# Substitutions in an antibody Fv against a Bradyrhizobium SnoaL-like protein

The starting design was an antibody Fv that lay across a helical face and neighbouring strands of its target, a SnoaL-like domain-containing protein from Bradyrhizobium. All structures and binding effects here are computed predictions, and experiments might show otherwise.

Target sequence: MNHDKVMHDVRAFLELWAQTFNSHKEHLVSLYADDALLHGTSSSTLYMGLEEIRTYFQGAAIVKFDKWYCVRLVIDIVMIVGKYVFSQTRDGEHVTTPARFTFVLRRQDGAWKILHHHSSVSPPCS

Starting design: VH: QVQLVQSGAEVKKPGASVKVSCKAFGYSLIYSSIHWVRQAPGQGLEWVGWILFYFNVTNYAQKFQGRVTMTRDTSISTAYMELSRLRSDDTAVYYCARLLLVDGEEIIWGQGTMVTVSS VL: DIQMTQSPSSVSASVGDRVTIACRASESIFDYLNWYQQRPGKAPQLLIYAASDLLSGVPSRFSGSGSGTDFTLTINSLQPEDFATYYCQQVLPKHWTFGGGTKLEIK

The two are predicted to dock like this:
Amino acid sequence: MNHDKVMHDVRAFLELWAQTFNSHKEHLVSLYADDALLHGTSSSTLYMGLEEIRTYFQGAAIVKFDKWYCVRLVIDIVMIVGKYVFSQTRDGEHVTTPARFTFVLRRQDGAWKILHHHSSVSPPCS
Amino acid sequence: QVQLVQSGAEVKKPGASVKVSCKAFGYSLIYSSIHWVRQAPGQGLEWVGWILFYFNVTNYAQKFQGRVTMTRDTSISTAYMELSRLRSDDTAVYYCARLLLVDGEEIIWGQGTMVTVSS
Amino acid sequence: DIQMTQSPSSVSASVGDRVTIACRASESIFDYLNWYQQRPGKAPQLLIYAASDLLSGVPSRFSGSGSGTDFTLTINSLQPEDFATYYCQQVLPKHWTFGGGTKLEIK
């Protein structure tokens, strides 16, 4: 699979992930591999496998990607590193939370799935 | 070249249904959303709804709930929009569009399909 | 549904002029706003996303600003190809809404 095809797939996958997070969050877990590991922005818990990961995605936040970079680790595994911003209503106010993420995607049977997802709040500007 | 090609113009009587197709050439739609937008003659743009191919799920504008069905066939990279119980104010050009906004990517529109509803 | 109100509905201008088009949302949409250009007989084309980000290949004479409920599209130094209809669109999850459009005509 050539580099241009991988980059097109990755961009489309990120768009799908964001659209699913924002409008059909109940489907989001299907983008994760059966053996996926998740460290979410809002929890110190390591979520292991689909049953636990499903319990994490329950809030009303919406997300928008910022800058990201893709590194091909091996033929069927890519790592994506970047930033995104969560938006939600908290105590009647619209609040944004800038965060940093890593996705490790594995391609199996023609489909990309998230093997690892790490998310942490961006530190304040210095 | 990446293109969305829509089915040809249709003339329908009130009460009938119409099904417009939108086929992608040059790429797969599996990770894509396809939006449908219409424009009546001399009028503005009106969003009809969208389908997310991966999960085969849809969101429709409230005005069209109960009359529109959006479907897809991933094996031939084609989206469909069916509008039932047509009336004269459904006369419009119907567009499909693919939207990729993760990295400022361009939106791709189909050429439009004129649907005319008349007695 | 969130209502999008565009003003003016039409404007006449000359090549070289600066034009400003306004768009107001009935409730906050953060920066989830797109601007489109539609030339006669053509499909709409995205100009600006996220209220202020120019799509690749769009001339720098186009700019967008605003957040929350009030948004503006500005065209500096109009060119002959800019005479078209312009639409704003809110893109919050689940439902989209277009503004009524602003027809930019040559004087």

Numbering is sequential along each chain. The heavy chain covered the helices: Y31, Y54 and F55 lay against a patch including target L16, L31 and W112, while CDR-H3 reached target R11 and E15. The light chain met target I62 and K64 through CDR-L1, and target N22, S23 and I62 through CDR-L3.

## 1. Light P93G

Light P93, in CDR-L3, rested against target N22, S23 and I62. The P93G mutant was predicted to gain affinity and became the running best. Glycine only grazed N22 and S23, but light L92 now reached target I62, and light Y32 hydrogen-bonded to the backbone of target V63 and K64. Heavy D103 lost its packing against target R11. Removing the rigid proline may have let neighbouring residues settle against the strand.

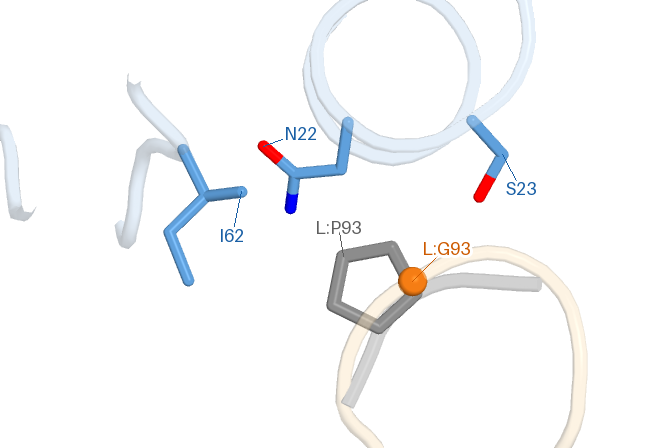
Light P93G beside target N22, S23 and I62, with the old side chain gray, the new one orange and target residues blue. Dashes in these pictures mark polar contacts in a single prediction; the text goes by what most predictions agree on, which may be fewer bonds.

## 2. Light Y32F

Light Y32, in CDR-L1, touched target I62 and hydrogen-bonded to the adjacent backbone. The model indicated that Y32F strengthened the interface, and it was carried forward. Phenylalanine gave up those bonds and lay against target I62 and K64, while light A50 also reached K64. Nonpolar packing along the lysine's hydrocarbon stem probably suited this site better than a hydroxyl that must shed water to bind.

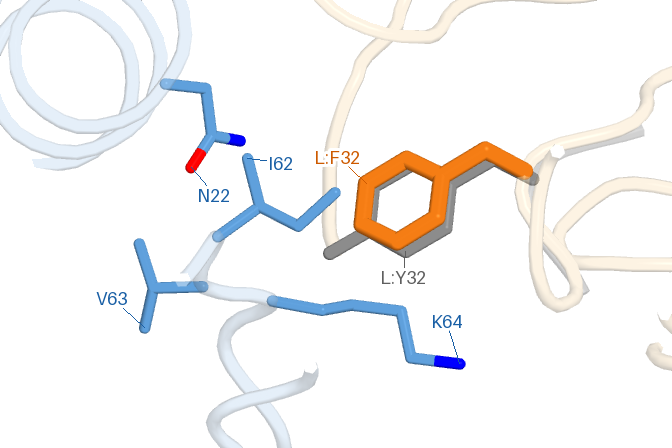
Light Y32F with target N22, I62, V63 and K64.

## 3. Heavy L52I

Heavy L52, in CDR-H2, contacted target L16. Predicted affinity following L52I was maintained relative to the running best, which stayed unchanged. Isoleucine met target H24 instead, and heavy F55 also lost contact with L16, suggesting a roughly even trade.

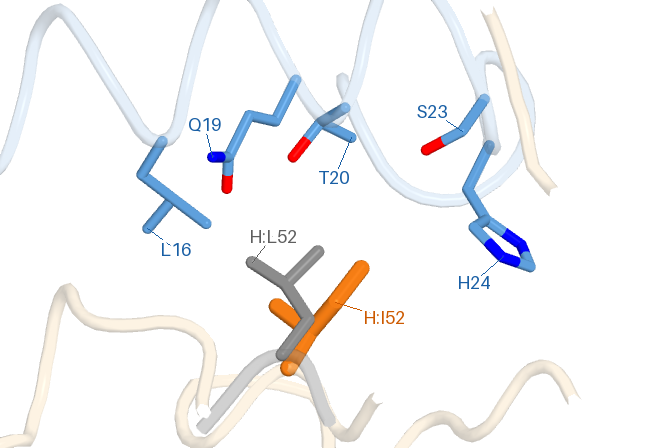
Heavy L52I with target L16, Q19, T20, S23 and H24.

## 4. Heavy L101Y/light F32Y

Heavy L101, in CDR-H3, touched target Q19 and made a backbone hydrogen bond to target E15; light F32 lay against target I62 and K64. With both substitutions, predicted affinity fell, and the pair was dropped. Heavy Y101 kept the backbone bond but lost Q19. Light Y32 regained its hydrogen bonds, while it and light A50 stopped packing against K64. Undoing Y32F could account for the decline, so the effect of L101Y remained unresolved.

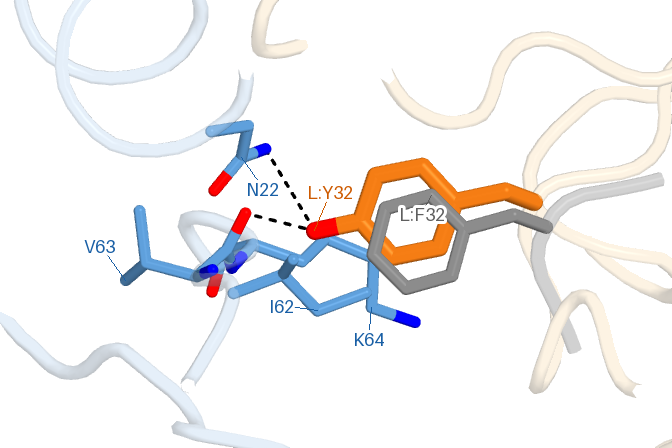
Light F32Y with target N22, I62, V63 and K64.

## 5. Heavy L52I/G104P

Heavy L52 touched target L16, whereas heavy G104, in CDR-H3, had no lasting target contact. The binder bearing L52I/G104P was predicted to engage the target more tightly than the running best and replaced it.

Heavy I52 only skimmed target L16, S23 and H24, and P104 made no consistent contact. Elsewhere, heavy L99 gained a backbone hydrogen bond to target Q19, and light K94 reached target H24. Heavy W50, heavy F55 and light F30 lost target H24, S30 and I62, respectively. Because L52I alone had been neutral, proline probably contributed, alone or together with isoleucine, perhaps by stiffening CDR-H3 in a suitable shape.

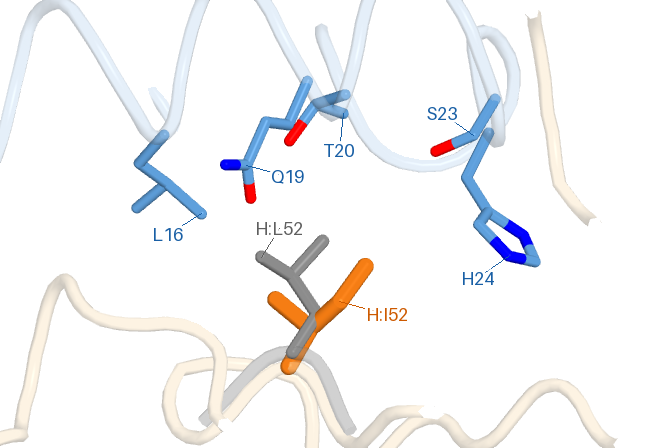
Heavy L52I near target L16, S23 and H24.

## 6. Heavy R98K

Heavy R98, at the base of CDR-H3, brushed target H8 and A12. R98K essentially left predicted binding as it was and was not kept. Lysine grazed only H8; retaining the charge at so marginal a contact probably disturbed little.

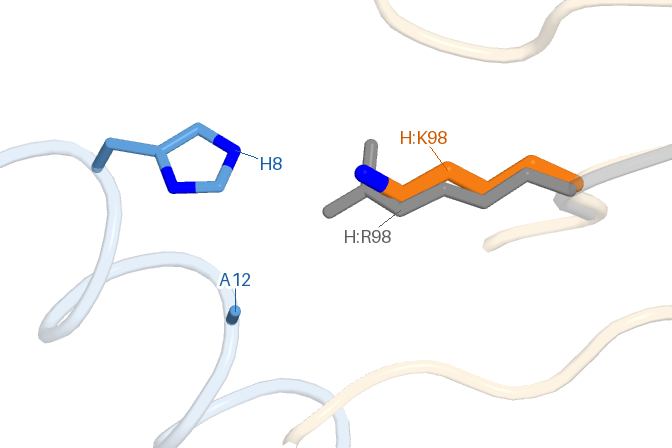
Heavy R98K with target H8 and A12.

## 7. Light K94Q

Light K94, in CDR-L3, lay against target S23 and H24. The K94Q mutant was predicted to keep the affinity of the running best and was set aside. Glutamine retained both contacts and added a hydrogen bond to the S23 backbone, which may merely have replaced one to water.

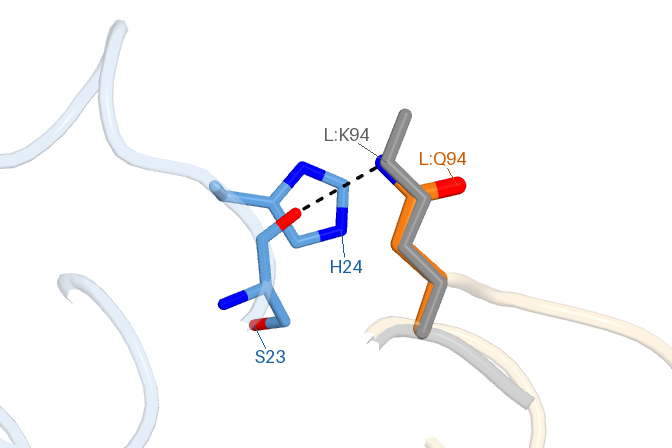
Light K94Q with target S23 and H24.

## 8. Heavy V102K

Heavy V102, in CDR-H3, nestled among target L14, E15, F65 and W68, its backbone hydrogen-bonded to E15. In the model, V102K greatly weakened the interface, and it was rejected. Lysine kept only the backbone bond. Heavy L99 also lost its bond to target Q19 and light F32 its contact with target K64, although heavy I52 gained target H24. This largely hydrophobic pocket probably could not accommodate a long, charged side chain, even with E15 nearby.

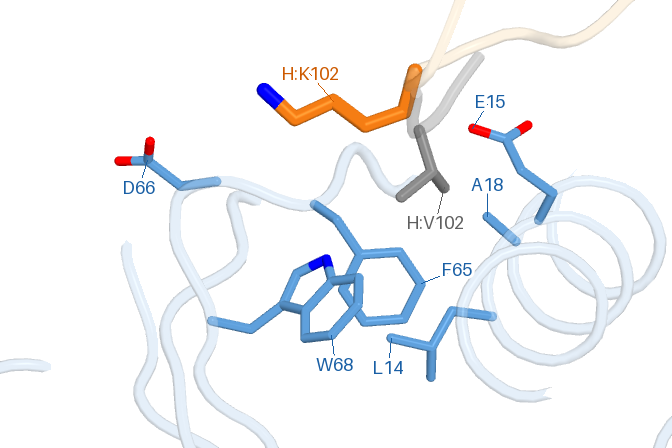
Heavy V102K with target L14, E15, F65 and W68.

## 9. Heavy V57I

Heavy V57, in CDR-H2, touched target H24 and H27. After V57I, computed affinity stayed level with the running best, which was retained. Isoleucine met the same histidines, so its extra methyl group apparently added little.

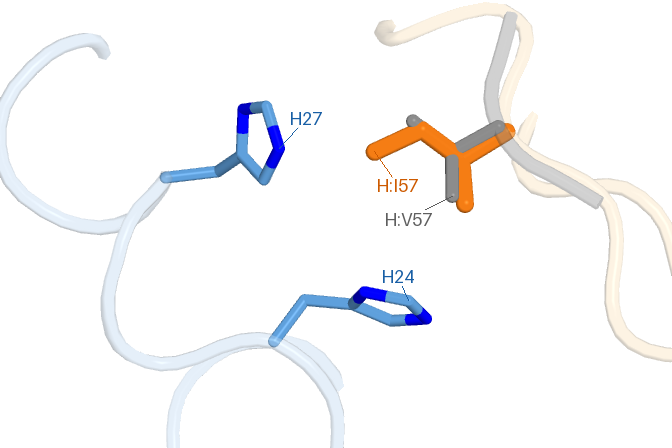
Heavy V57I with target H24 and H27.

## 10. Heavy D103E

Heavy D103, in CDR-H3, formed a salt bridge with target R11. When the binder was modified by D103E, its predicted affinity held steady, and the substitution was not adopted. The longer glutamate lost the bridge but lay against target R11 and W68, which may have compensated.

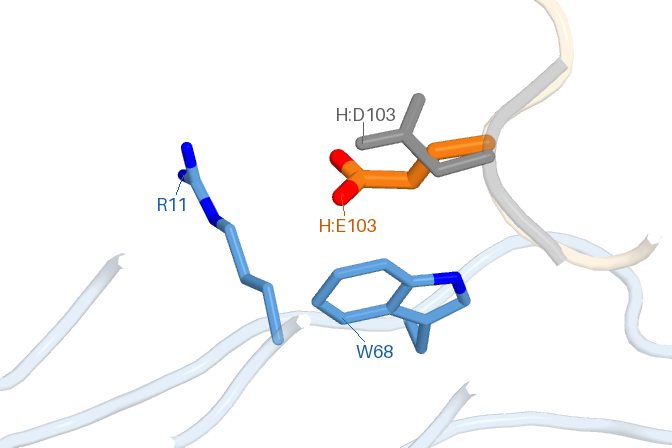
Heavy D103E with target R11 and W68.

## 11. Heavy L100A

Heavy L100, in CDR-H3, rested on target E15. The binder bearing L100A was predicted to engage the target about as tightly as the running best and did not replace it. Alanine only brushed target E15 and Q19, suggesting that the leucine side chain contributed little.

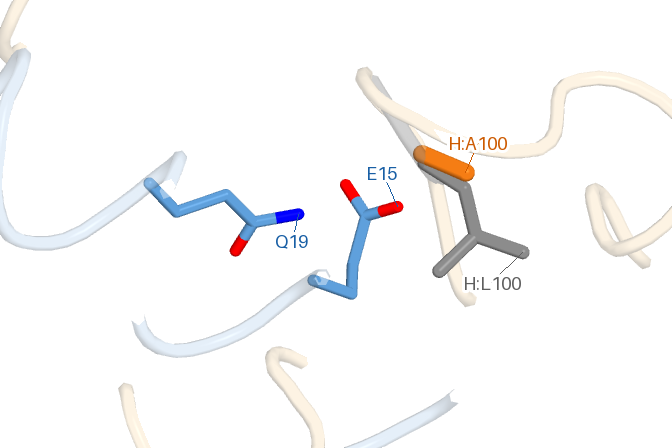
Heavy L100A with target E15 and Q19.

## 12. Heavy R98Q/L100Y

Heavy R98 grazed target H8 and A12, and heavy L100 touched target E15. R98Q/L100Y reduced predicted binding and was discarded. Glutamine had no stable contact, while tyrosine spread over target R11, A12 and E15, and heavy D103 gained packing against R11. However, heavy L99 lost its bond to target Q19, heavy L101 its packing there, and heavy W50 its contact with target S23. Either the bulky ring or the lost charge might have shifted the loop; neither substitution was tested alone.

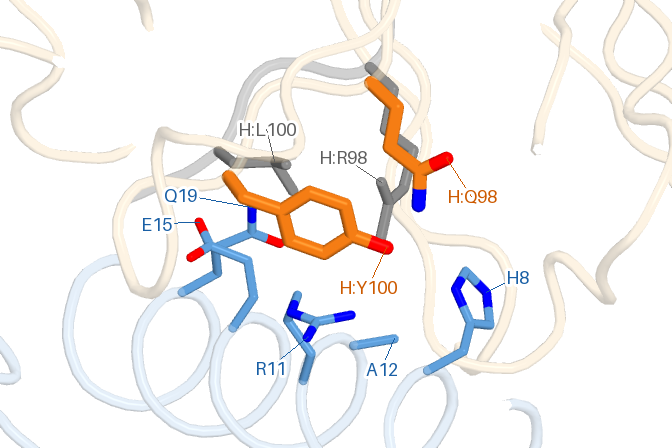
Heavy R98Q/L100Y with target H8, R11, A12, E15 and Q19.

## 13. Heavy V102H

Heavy V102 occupied the pocket of target L14, E15, F65 and W68. The V102H mutant was predicted to match the running best in affinity and was not carried forward. Histidine lost L14 and W68 but kept the backbone bond, packed against target K64 and F65, and added hydrogen bonds to E15 and the F65 backbone. Heavy F55 exchanged target L16 for S30, light W96 gained target Q19, and light K94 lost target H24. Unlike lysine, the mostly neutral ring apparently made up for the packing it gave up.

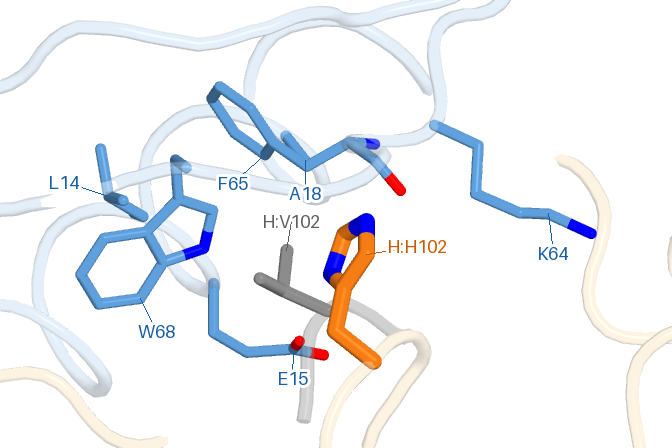
Heavy V102H with target L14, E15, K64, F65 and W68.

## 14. Heavy I107T

Heavy I107, in CDR-H3, made no persistent target contact. According to the model, I107T left the interface intact, and the running best stood. Threonine likewise stayed clear of the target, which probably explains the tolerance.

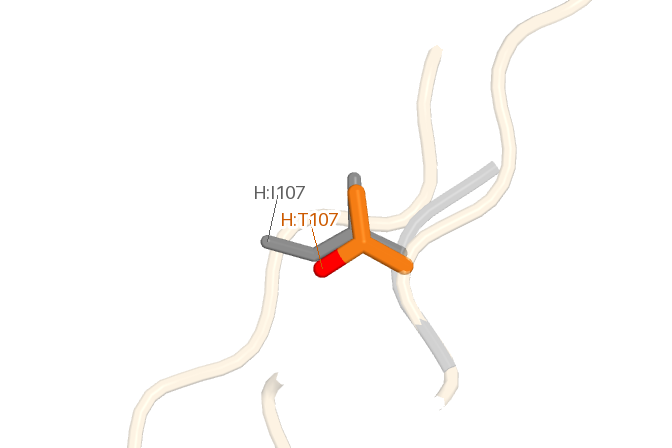
Heavy I107T, with no target residue near enough to be drawn.

## 15. Heavy S33N

Heavy S33, in CDR-H1, hydrogen-bonded to target Q19. Modelled affinity following S33N was comparable to that of the running best, so serine stayed. Asparagine preserved the bond, suggesting that either small polar side chain could serve. Heavy I52 gained target H24, while heavy F55 lost target L16.

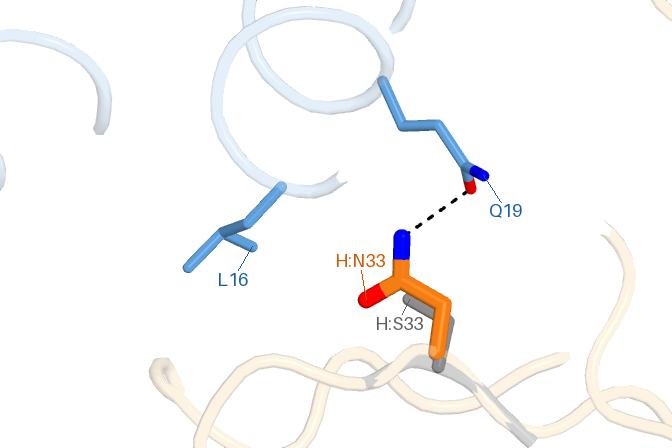
Heavy S33N with target L16 and Q19.

## 16. Heavy F55Y

Heavy F55, in CDR-H2, lay against target L16, T20, H27 and L31. With F55Y, predicted affinity held steady, and the substitution was not kept. Tyrosine lost L31 but kept the other contacts and hydrogen-bonded to T20, plausibly a balanced exchange.

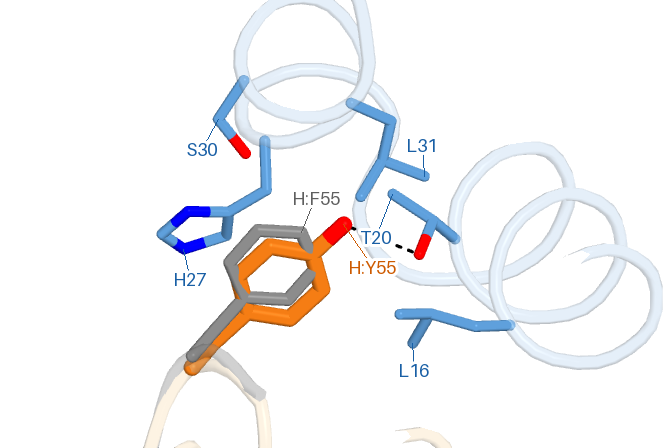
Heavy F55Y with target L16, T20, H27, S30 and L31.

## The final design and what the target favors

The best design combined light P93G/Y32F with heavy L52I/G104P. It was predicted to bind far better than the starting design, with a confidently modelled interface.

Final design: VH: QVQLVQSGAEVKKPGASVKVSCKAFGYSLIYSSIHWVRQAPGQGLEWVGWIIFYFNVTNYAQKFQGRVTMTRDTSISTAYMELSRLRSDDTAVYYCARLLLVDPEEIIWGQGTMVTVSS VL: DIQMTQSPSSVSASVGDRVTIACRASESIFDFLNWYQQRPGKAPQLLIYAASDLLSGVPSRFSGSGSGTDFTLTINSLQPEDFATYYCQQVLGKHWTFGGGTKLEIK

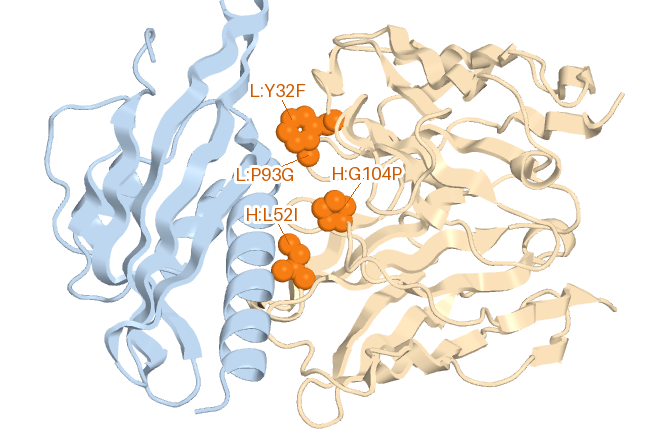
The final complex, with the target pale blue, the binder pale orange and side chains that differ from the start as orange spheres.

The predictions favor a binder that spans both helices and strands. Aromatic heavy Y31, Y54 and F55 covered the patch around target L16, and acidic light D31 paired with target K64, although of these only F55 was varied. Heavy position 33 suited a small hydrogen-bonding partner for target Q19. CDR-H3 held target E15 and Q19 through its backbone, with valine or histidine at heavy 102 beside target F65. Phenylalanine was preferred to tyrosine at light 32, against target I62 and K64. Loop shape also appeared to matter, favoring glycine at light 93 and proline at heavy 104, the latter tested only alongside heavy I52.

The predictions argue most strongly against lysine at heavy 102, and also against heavy R98Q/L100Y and heavy L101Y/light F32Y. Each of these cost CDR-H3 a contact with target Q19, which suggests preserving that grip before adding bulk or hydrogen bonds elsewhere.